Design review of a nanobody against toxin ParE1/3/4

The target was toxin ParE1/3/4 from Falsiroseomonas, possibly a single domain of it: MLRLRFFPAAIADLVDTRAYVADHRPASAGPLVDRLIDRVRLLADHPDAGERLPRLGPGVRRLTEAPYVILYRTTAEEVQVLRILHGARRITRRALPPG

The starting nanobody, numbered sequentially along its chain, was: QVQLVESGGGLVQAGDSLRLSCAASGLTLGAIFQGWFRQAPGREREFVASIDVLYGETYGTDSVKGRFAISRDNAKNTMYLQMNSLKPEDTAVYYCAALGYVGGRNLYLYWGQGTQVTVSS

Structure prediction before any mutation:
């Protein structure tokens, strides 16, 4: 089991997602964020579950929890959650946090 | 659902200091992230500083490095942001956020309603 680390950008993504959904579908906001977090939690046990995205950097993968995409990177020691983005958004290297 | 509660905001002058507090219960074990964000009107939410609970390592965004310090009081289950040498561009609503385990294996995200910091020239 690898250590789970959330980059600040991914935390901001979750907070922004909750706020956005709460404005439009208030009853859905909490369950959605909980679902995304639960999906990420399972990556500690299954770090290879996501699709490889080598164009974005070594070890970078994506895991879909529709309509969202979880961008993460695996190292020998940790699963690093980089971003959690709406799936309609184009994913480029600029979306990744530094490091 | 318990929310984080920020306090310590206010109106100050450039060069002043403020200390923000973020109080929570049930977040001391298994915390993965604890930190501060800020948002000025019309701007995106910006990361300010965070502390790694397990190793005590701290991180801060470049614009506050050397001026702001994050710390934690384990006995009070409270996180602090010491803000020194405040500038007008530090004006924002400051939010604390935490991601951690509660009740053993359940992972939850907590954030507060925010505290206003206004720095006049």
């Amino acid at each position: 089991m690898l250590r789970l680390r959330f980059f600040p950008a991914a935390i901001a993504d979750l907070v922004d997602t909750r706020a956005y959904v709460a404005d439009h579908r208030p009853a859905s906001a909490g369950p959605l964020v909980d679902r995304l977090i639960d999906r990420v939690r399972l990556l500690a046990d299954h770090p290879d579950a996501g699709e490889r995205l080598p164009r974005l950097g070594p070890g970078v993968r994506r895991l879909t929890e529709a309509p969202y995409v979880i961008l993460y990177r695996t190292t020998a020691e940790e699963v690093q959650v980089l971003r959690i983005l709406h799936g309609a958004r184009r994913i480029t290297r600029r979306a990744l946090p530094p490091g | 659902q318990v929310q984080l509660v920020e306090s310590g905001g206010g109106l100050v002058q450039a060069g002043d200091s403020l200390r923000l507090s973020c109080a929570a219960s049930g977040l001391t074990l298994g915390a993965i992230f604890q930190g501060w964000f800020r948002q000025a009107p019309g701007r995106e939410r910006e990361f300010v500083a965070s502390i790694d609970v397990l190793y005590g390592e701290t991180y801060g965004t470049d614009s506050v490095k050397g001026r702001f310090a994050i710390s934690r009081d384990n006995a009070k289950n409270t996180m602090y942001l010491q803000m020194n040498s405040l500038k007008p561009e530090d004006t924002a609503v400051y939010y604390c956020a935490a991601l951690g385990y509660v009740g053993g294996r359940n992972l939850y995200l907590y954030w507060g309603q925010g505290t206003q910091v206004t720095v006049s020239s």

All structures and binding changes here were computed from predicted interfaces, and none was measured.

With Y108→Q/L109→I in CDR3, the binder's predicted hold on the target loosened. Y108 had grazed target D34 and I37, whereas glutamine made no lasting contact. L109 had rested against target L14, and isoleucine met I37 instead. CDR2 gained contacts with target R3 and R5, but binder L99 left target I11 and binder R45 lost its salt bridge to target D16. Neither change could be blamed alone, and the starting design remained the parent.

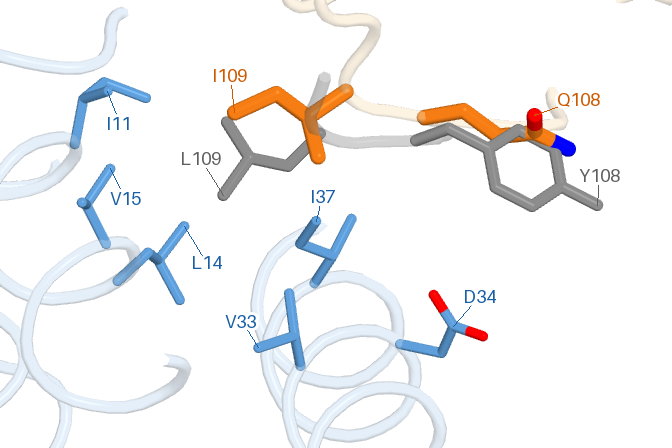
Y108→Q/L109→I near target L14, D34 and I37, with old side chains in gray, new ones in orange and target residues in blue. Dashes in these pictures mark polar contacts in a single prediction; the text follows the consensus of the predictions, so the two can differ.

The short version for I32→K/L107→R was much weaker predicted binding. I32 in CDR1 had lain against target L4, and L107 in CDR3 against target I37 and R41. The new design could not be placed reliably on the target. Putting positive charges on hydrophobic contacts, one beside a target arginine, was a plausible cause.

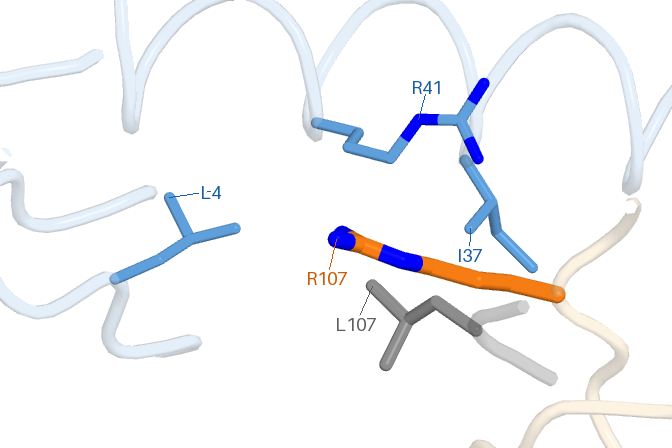
L107→R with target L4, I37 and R41.

Y108→R appeared to improve binding in the model. Where tyrosine had only brushed the target helix, arginine lay along D34 and formed salt bridges with D34 and D38. Its long, positive side chain suited these acids, which sit a helical turn apart, and this probably explained the gain. Binder L107 also shifted from target R41 to F6. This design became the parent.

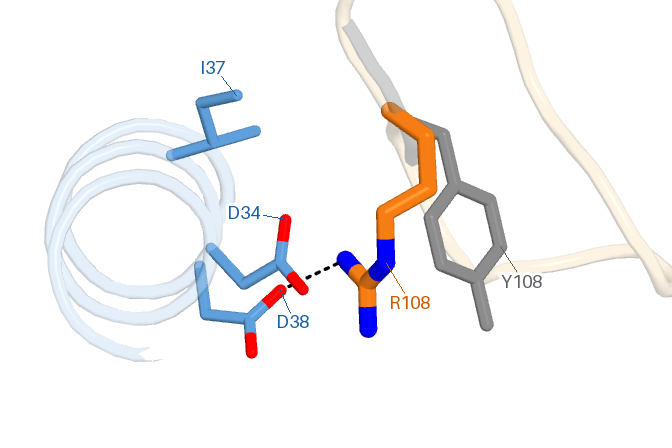
Y108→R with target D34, I37 and D38.

Predicted binding with F33→P/L109→F worsened sharply. F33 in CDR1 had covered target P8 and I11, and L109 had met target L14. No dependable complex emerged. Proline removed an aromatic surface and may have distorted the backbone, while phenylalanine may have crowded position 109, but the effects could not be separated.

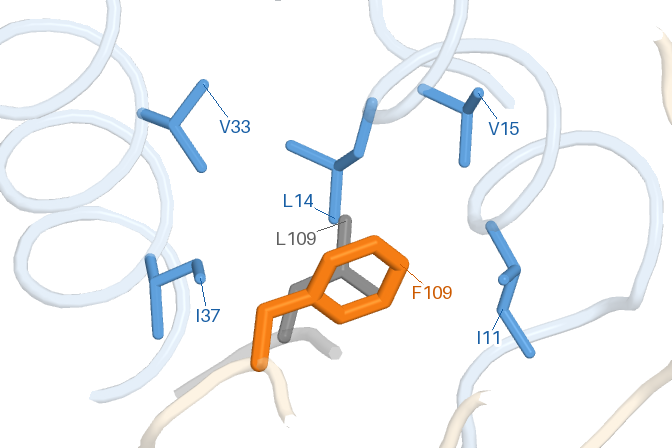
L109→F among target I11, L14, V15, V33 and I37.

Incorporating Y55→E/R108→K left predicted affinity about the same. Y55 in CDR2 had leaned on and hydrogen-bonded to target R3, which glutamate only skimmed. Lysine kept the salt bridge to target D34 but not the one to D38. A positive charge at 108 thus seemed to provide much of the benefit, although the change at 55 could have masked a difference. The parent kept Y55 and R108.

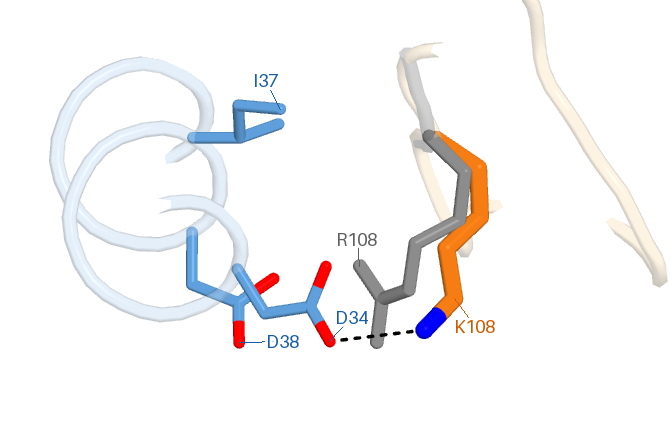
R108→K with target D34, I37 and D38.

With L109→W, the modelled grip on the target weakened. Tryptophan contacted target I11 and V15 in place of leucine's L14. Binder L107 regained target R41, but binder F33, F37 and L99 lost their respective contacts with target P8, A12 and I11. The large ring probably disturbed the fit of its neighbours along this helix, and leucine stayed.

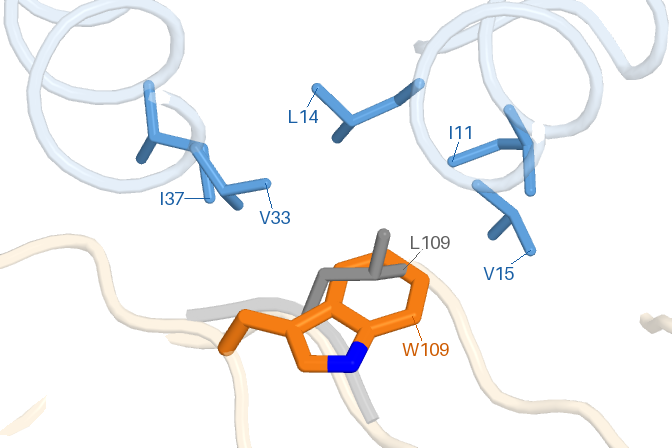
L109→W among target I11, L14, V15, V33 and I37.

For L29→N, the prediction came down to little or no change in binding. Neither side chain at this CDR1 position engaged the target, which may be why a polar replacement was tolerated. Binder L107 lost touch with target F6 at no evident cost. The change was not carried forward from this design.

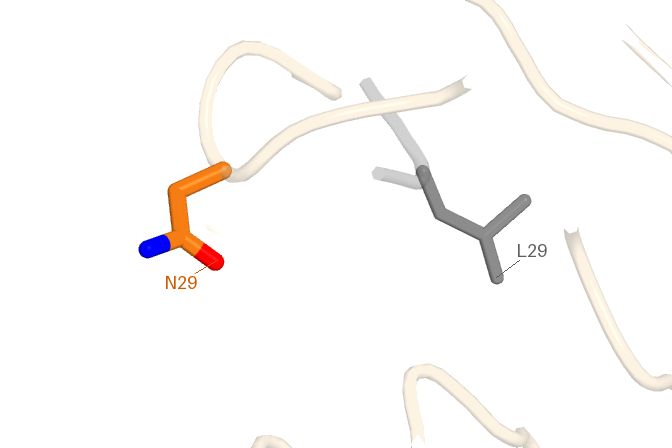
L29→N, with the old binder overlaid on the new pose and no target residue close enough to draw.

L54→N/G103→T/N106→T appeared to strengthen predicted binding. L54 in CDR2 had been at the fringe of target R3, and asparagine made no consistent contact. Positions 103 and 106 in CDR3 stayed clear of the target before and after, so contacts did not explain the gain. Threonine, branched and less flexible than glycine, might have steadied the loop. All three changes passed into the new parent.

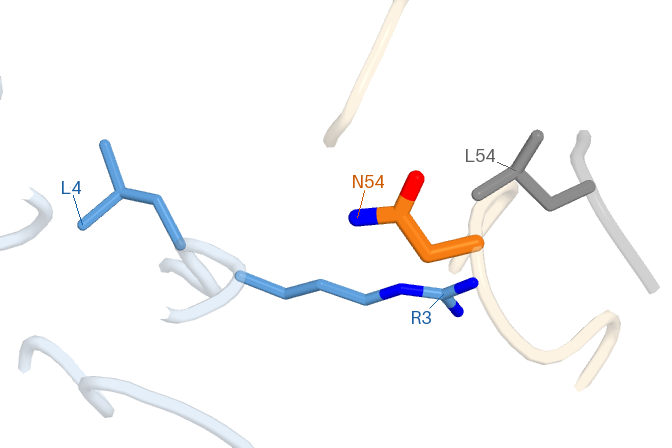
L54→N near target R3 and L4.

Computed binding with Y55→S held. In this parent the tyrosine only brushed target R3, and serine had no regular partner. The aromatic ring seemed to contribute little at this edge of the interface, and the parent was retained.

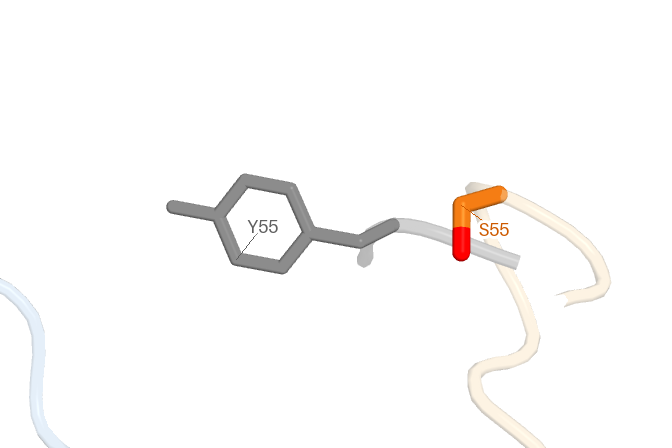
Y55→S, with the old binder overlaid on the new pose and no target residue within drawing range.

Incorporating Y55→L/L99→I made no clear difference to expected affinity. Leucine at 55 gave up the slight contact with target R3. L99 in CDR3 had nestled among target F6, I11 and I37, and isoleucine kept F6 and I11, while binder L109 moved from target I11 to V33. This hydrophobic patch apparently accepted a side chain of similar size and different branching. Neither change was kept.

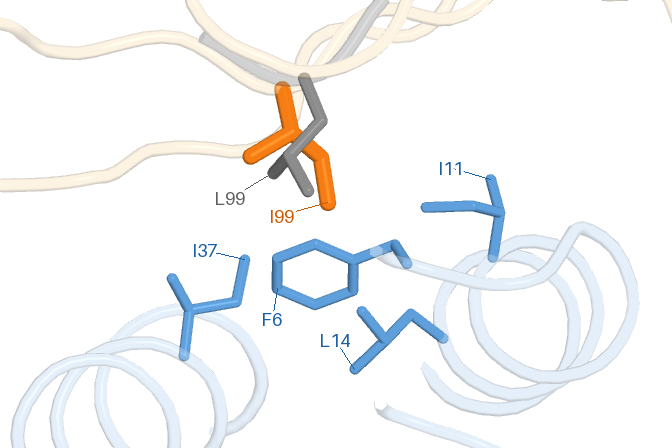
L99→I among target F6, I11, L14 and I37.

With S50→L/D52→E in CDR2, the binder's computed hold became far looser. S50 had just reached target P8, and leucine pressed against I11. D52 had no stable partner in this parent, and glutamate grazed target R5 and F6. Binder N54 and Y55 gained contacts with target R3 and R5, but binder F33 lost P8, F37 lost A12, and R45 lost its salt bridge to D16. The added bulk may have pushed the target helix out of place, though neither change was tested alone.

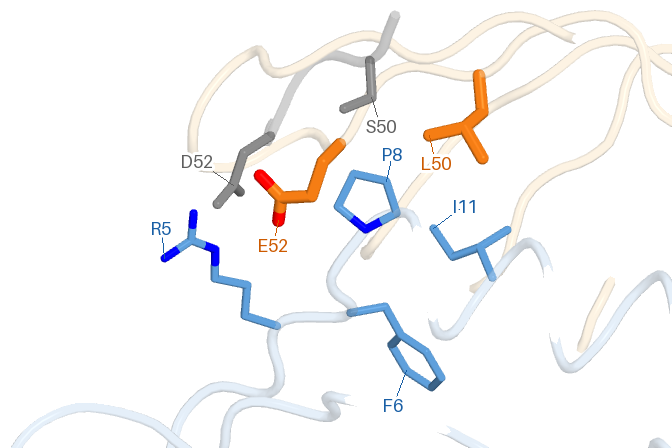
S50→L/D52→E with target R5, F6, P8 and I11.

In brief, N54→L/Y55→F left predicted binding much as it was. The restored leucine lay against target R3, which asparagine had not engaged, and phenylalanine skimmed R3 as tyrosine had. The parent stood. The result hinted that the earlier gain from L54→N/G103→T/N106→T owed more to the CDR3 threonines than to N54.

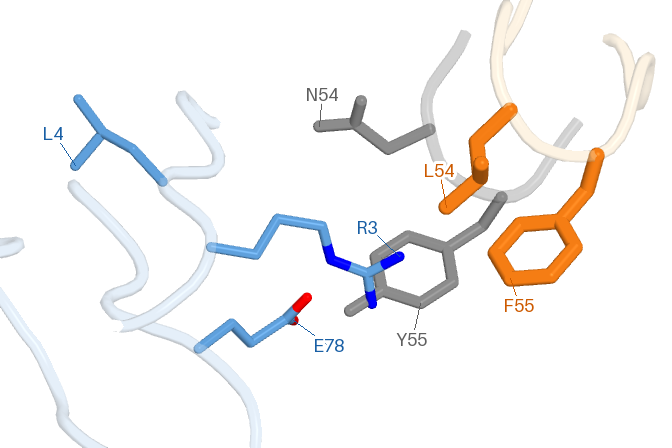
N54→L/Y55→F near target R3, L4 and E78.

D52→G/R108→V appeared to impair binding severely in the model. Position 52 lacked a lasting contact with either side chain. Valine, short and uncharged, lost the arginine's salt bridges to target D34 and D38, and binder L109 slipped off target L14. Losing the charge pairing was the likeliest cause, though glycine could also have loosened CDR2.

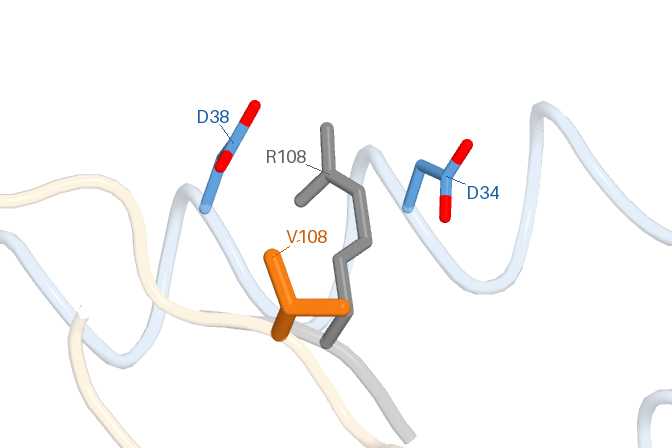
R108→V with target D34 and D38.

Modelled binding with F33→L/R105→E/R108→N fell steeply. In the parent, F33 covered target P8 and I11, and R108 paired with target D34 and D38. R105 in CDR3 lay against target M1 and R41, made a backbone hydrogen bond to R41 despite their like charges, and formed a salt bridge with target D45. The new design had no trustworthy bound structure. Removing positive charge and adding an acid opposite an acidic helix probably hurt, and the smaller side chain at 33 may have too.

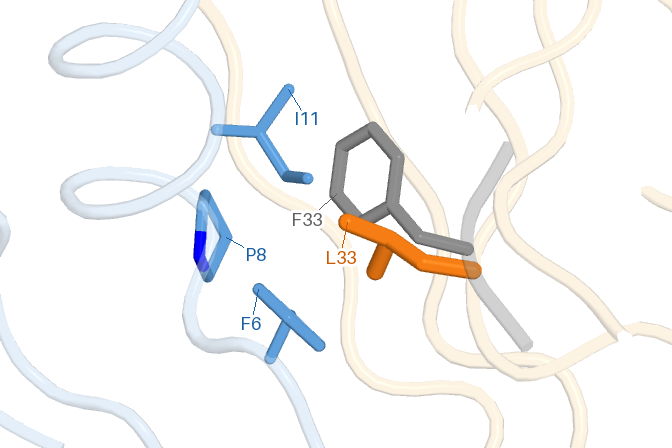
F33→L with target F6, P8 and I11.

Incorporating I32→Q/Y101→N did not appreciably alter predicted affinity. Glutamine kept isoleucine's contact with target L4, added F6, and made a backbone-to-backbone hydrogen bond with F6. In CDR3, asparagine lost the tyrosine's contact with target R41, and binder R105 also let go of R41, removing both a hydrogen bond and a close approach of like charges. Gains and losses may have cancelled, and the parent stayed.

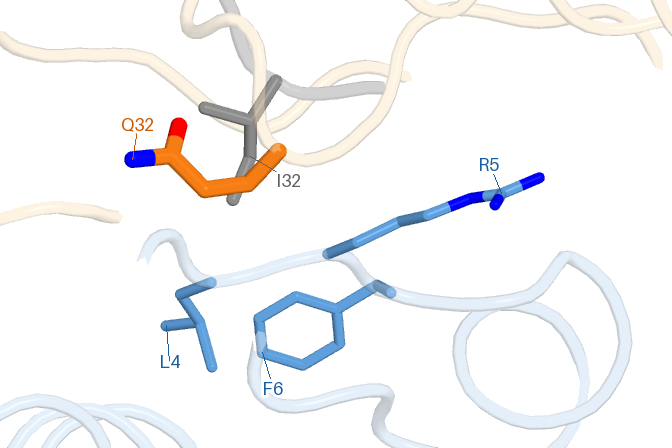
I32→Q beside target L4, R5 and F6.

With Y55→S/G104→P, the predicted hold on the target tightened. Position 55 traded a glancing contact with target R3 for one with R5. Proline in CDR3 lightly touched target R41, which glycine had not, while binder R105 stopped leaning on R41. Because Y55→S alone had been neutral on the same parent, the gain pointed to proline, at least alongside serine. It may have stiffened the loop in a favorable shape. This design became the parent.

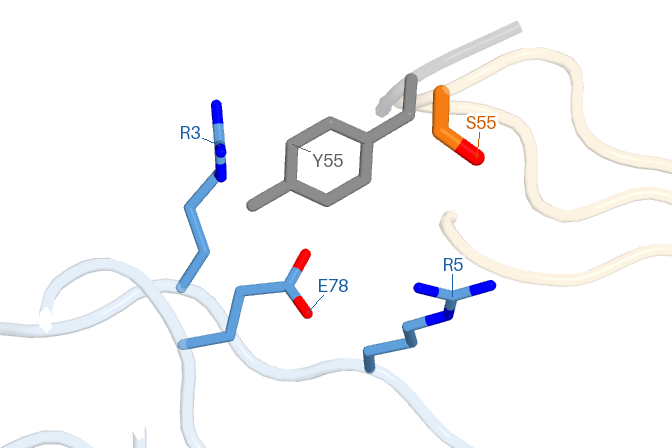
Y55→S near target R3, R5 and E78.

The short version for L29→N/Q34→M was stronger predicted binding. Neither CDR1 position contacted the target before or after. Elsewhere, binder N54 settled against target R3 and binder S55 hydrogen-bonded to target R5, while L99 and L109 lost target I11 and L14, respectively. L29→N had been neutral on an earlier parent, which suggested methionine as the source without proving it. Any effect was presumably indirect, perhaps through packing beneath the loops. Both changes were kept.

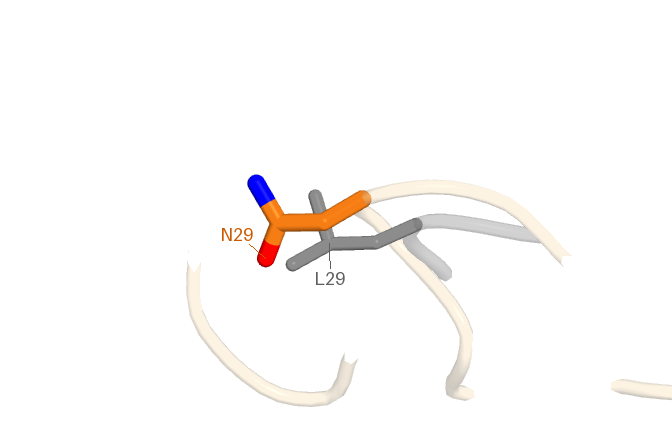
L29→N, with no target residue near enough to be drawn.

That design was the best overall, with a confidently modelled interface and far better predicted binding than the start. It carried L29→N/Q34→M/L54→N/Y55→S/G103→T/G104→P/N106→T/Y108→R.

Its sequence was: QVQLVESGGGLVQAGDSLRLSCAASGLTNGAIFMGWFRQAPGREREFVASIDVNSGETYGTDSVKGRFAISRDNAKNTMYLQMNSLKPEDTAVYYCAALGYVTPRTLRLYWGQGTQVTVSS

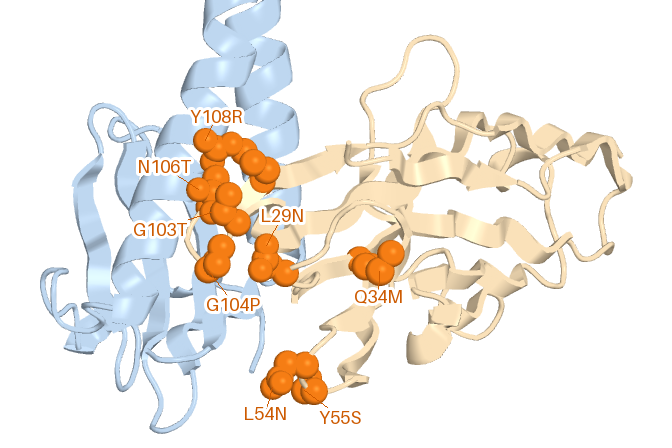
The whole final complex, with the target in pale blue, the binder in pale orange and side chains that differ from the start as orange spheres.

The predictions favored a hydrophobic binder surface with charged partners at its edges. In the final model, binder F33, framework F37 and F47, and W111 covered the target helix at P8, I11, A12 and V15. Binder I32, L99 and L107 covered target L4, F6 and I37. The clearest preference was a long, positive side chain at 108 facing target D34 and D38, with arginine the best supported and lysine apparently tolerated. At the other edge, binder D52 and E57 formed salt bridges with target R5, and S55 and Y59 hydrogen-bonded to it. Position 55 accepted varied side chains, and less flexible residues around 103 to 106 accompanied gains despite little direct contact.

The predictions argued against tryptophan at 109, where no replacement design matched leucine, and against swapping R108 for a neutral residue. Designs that replaced F33, put positive charges at 32 and 107, or enlarged 50 and 52 also fared much worse, though always through combined changes. This target appeared to want its hydrophobic patches covered without crowding, its acidic helix met by positive charge, and R5 met by acidic and polar side chains.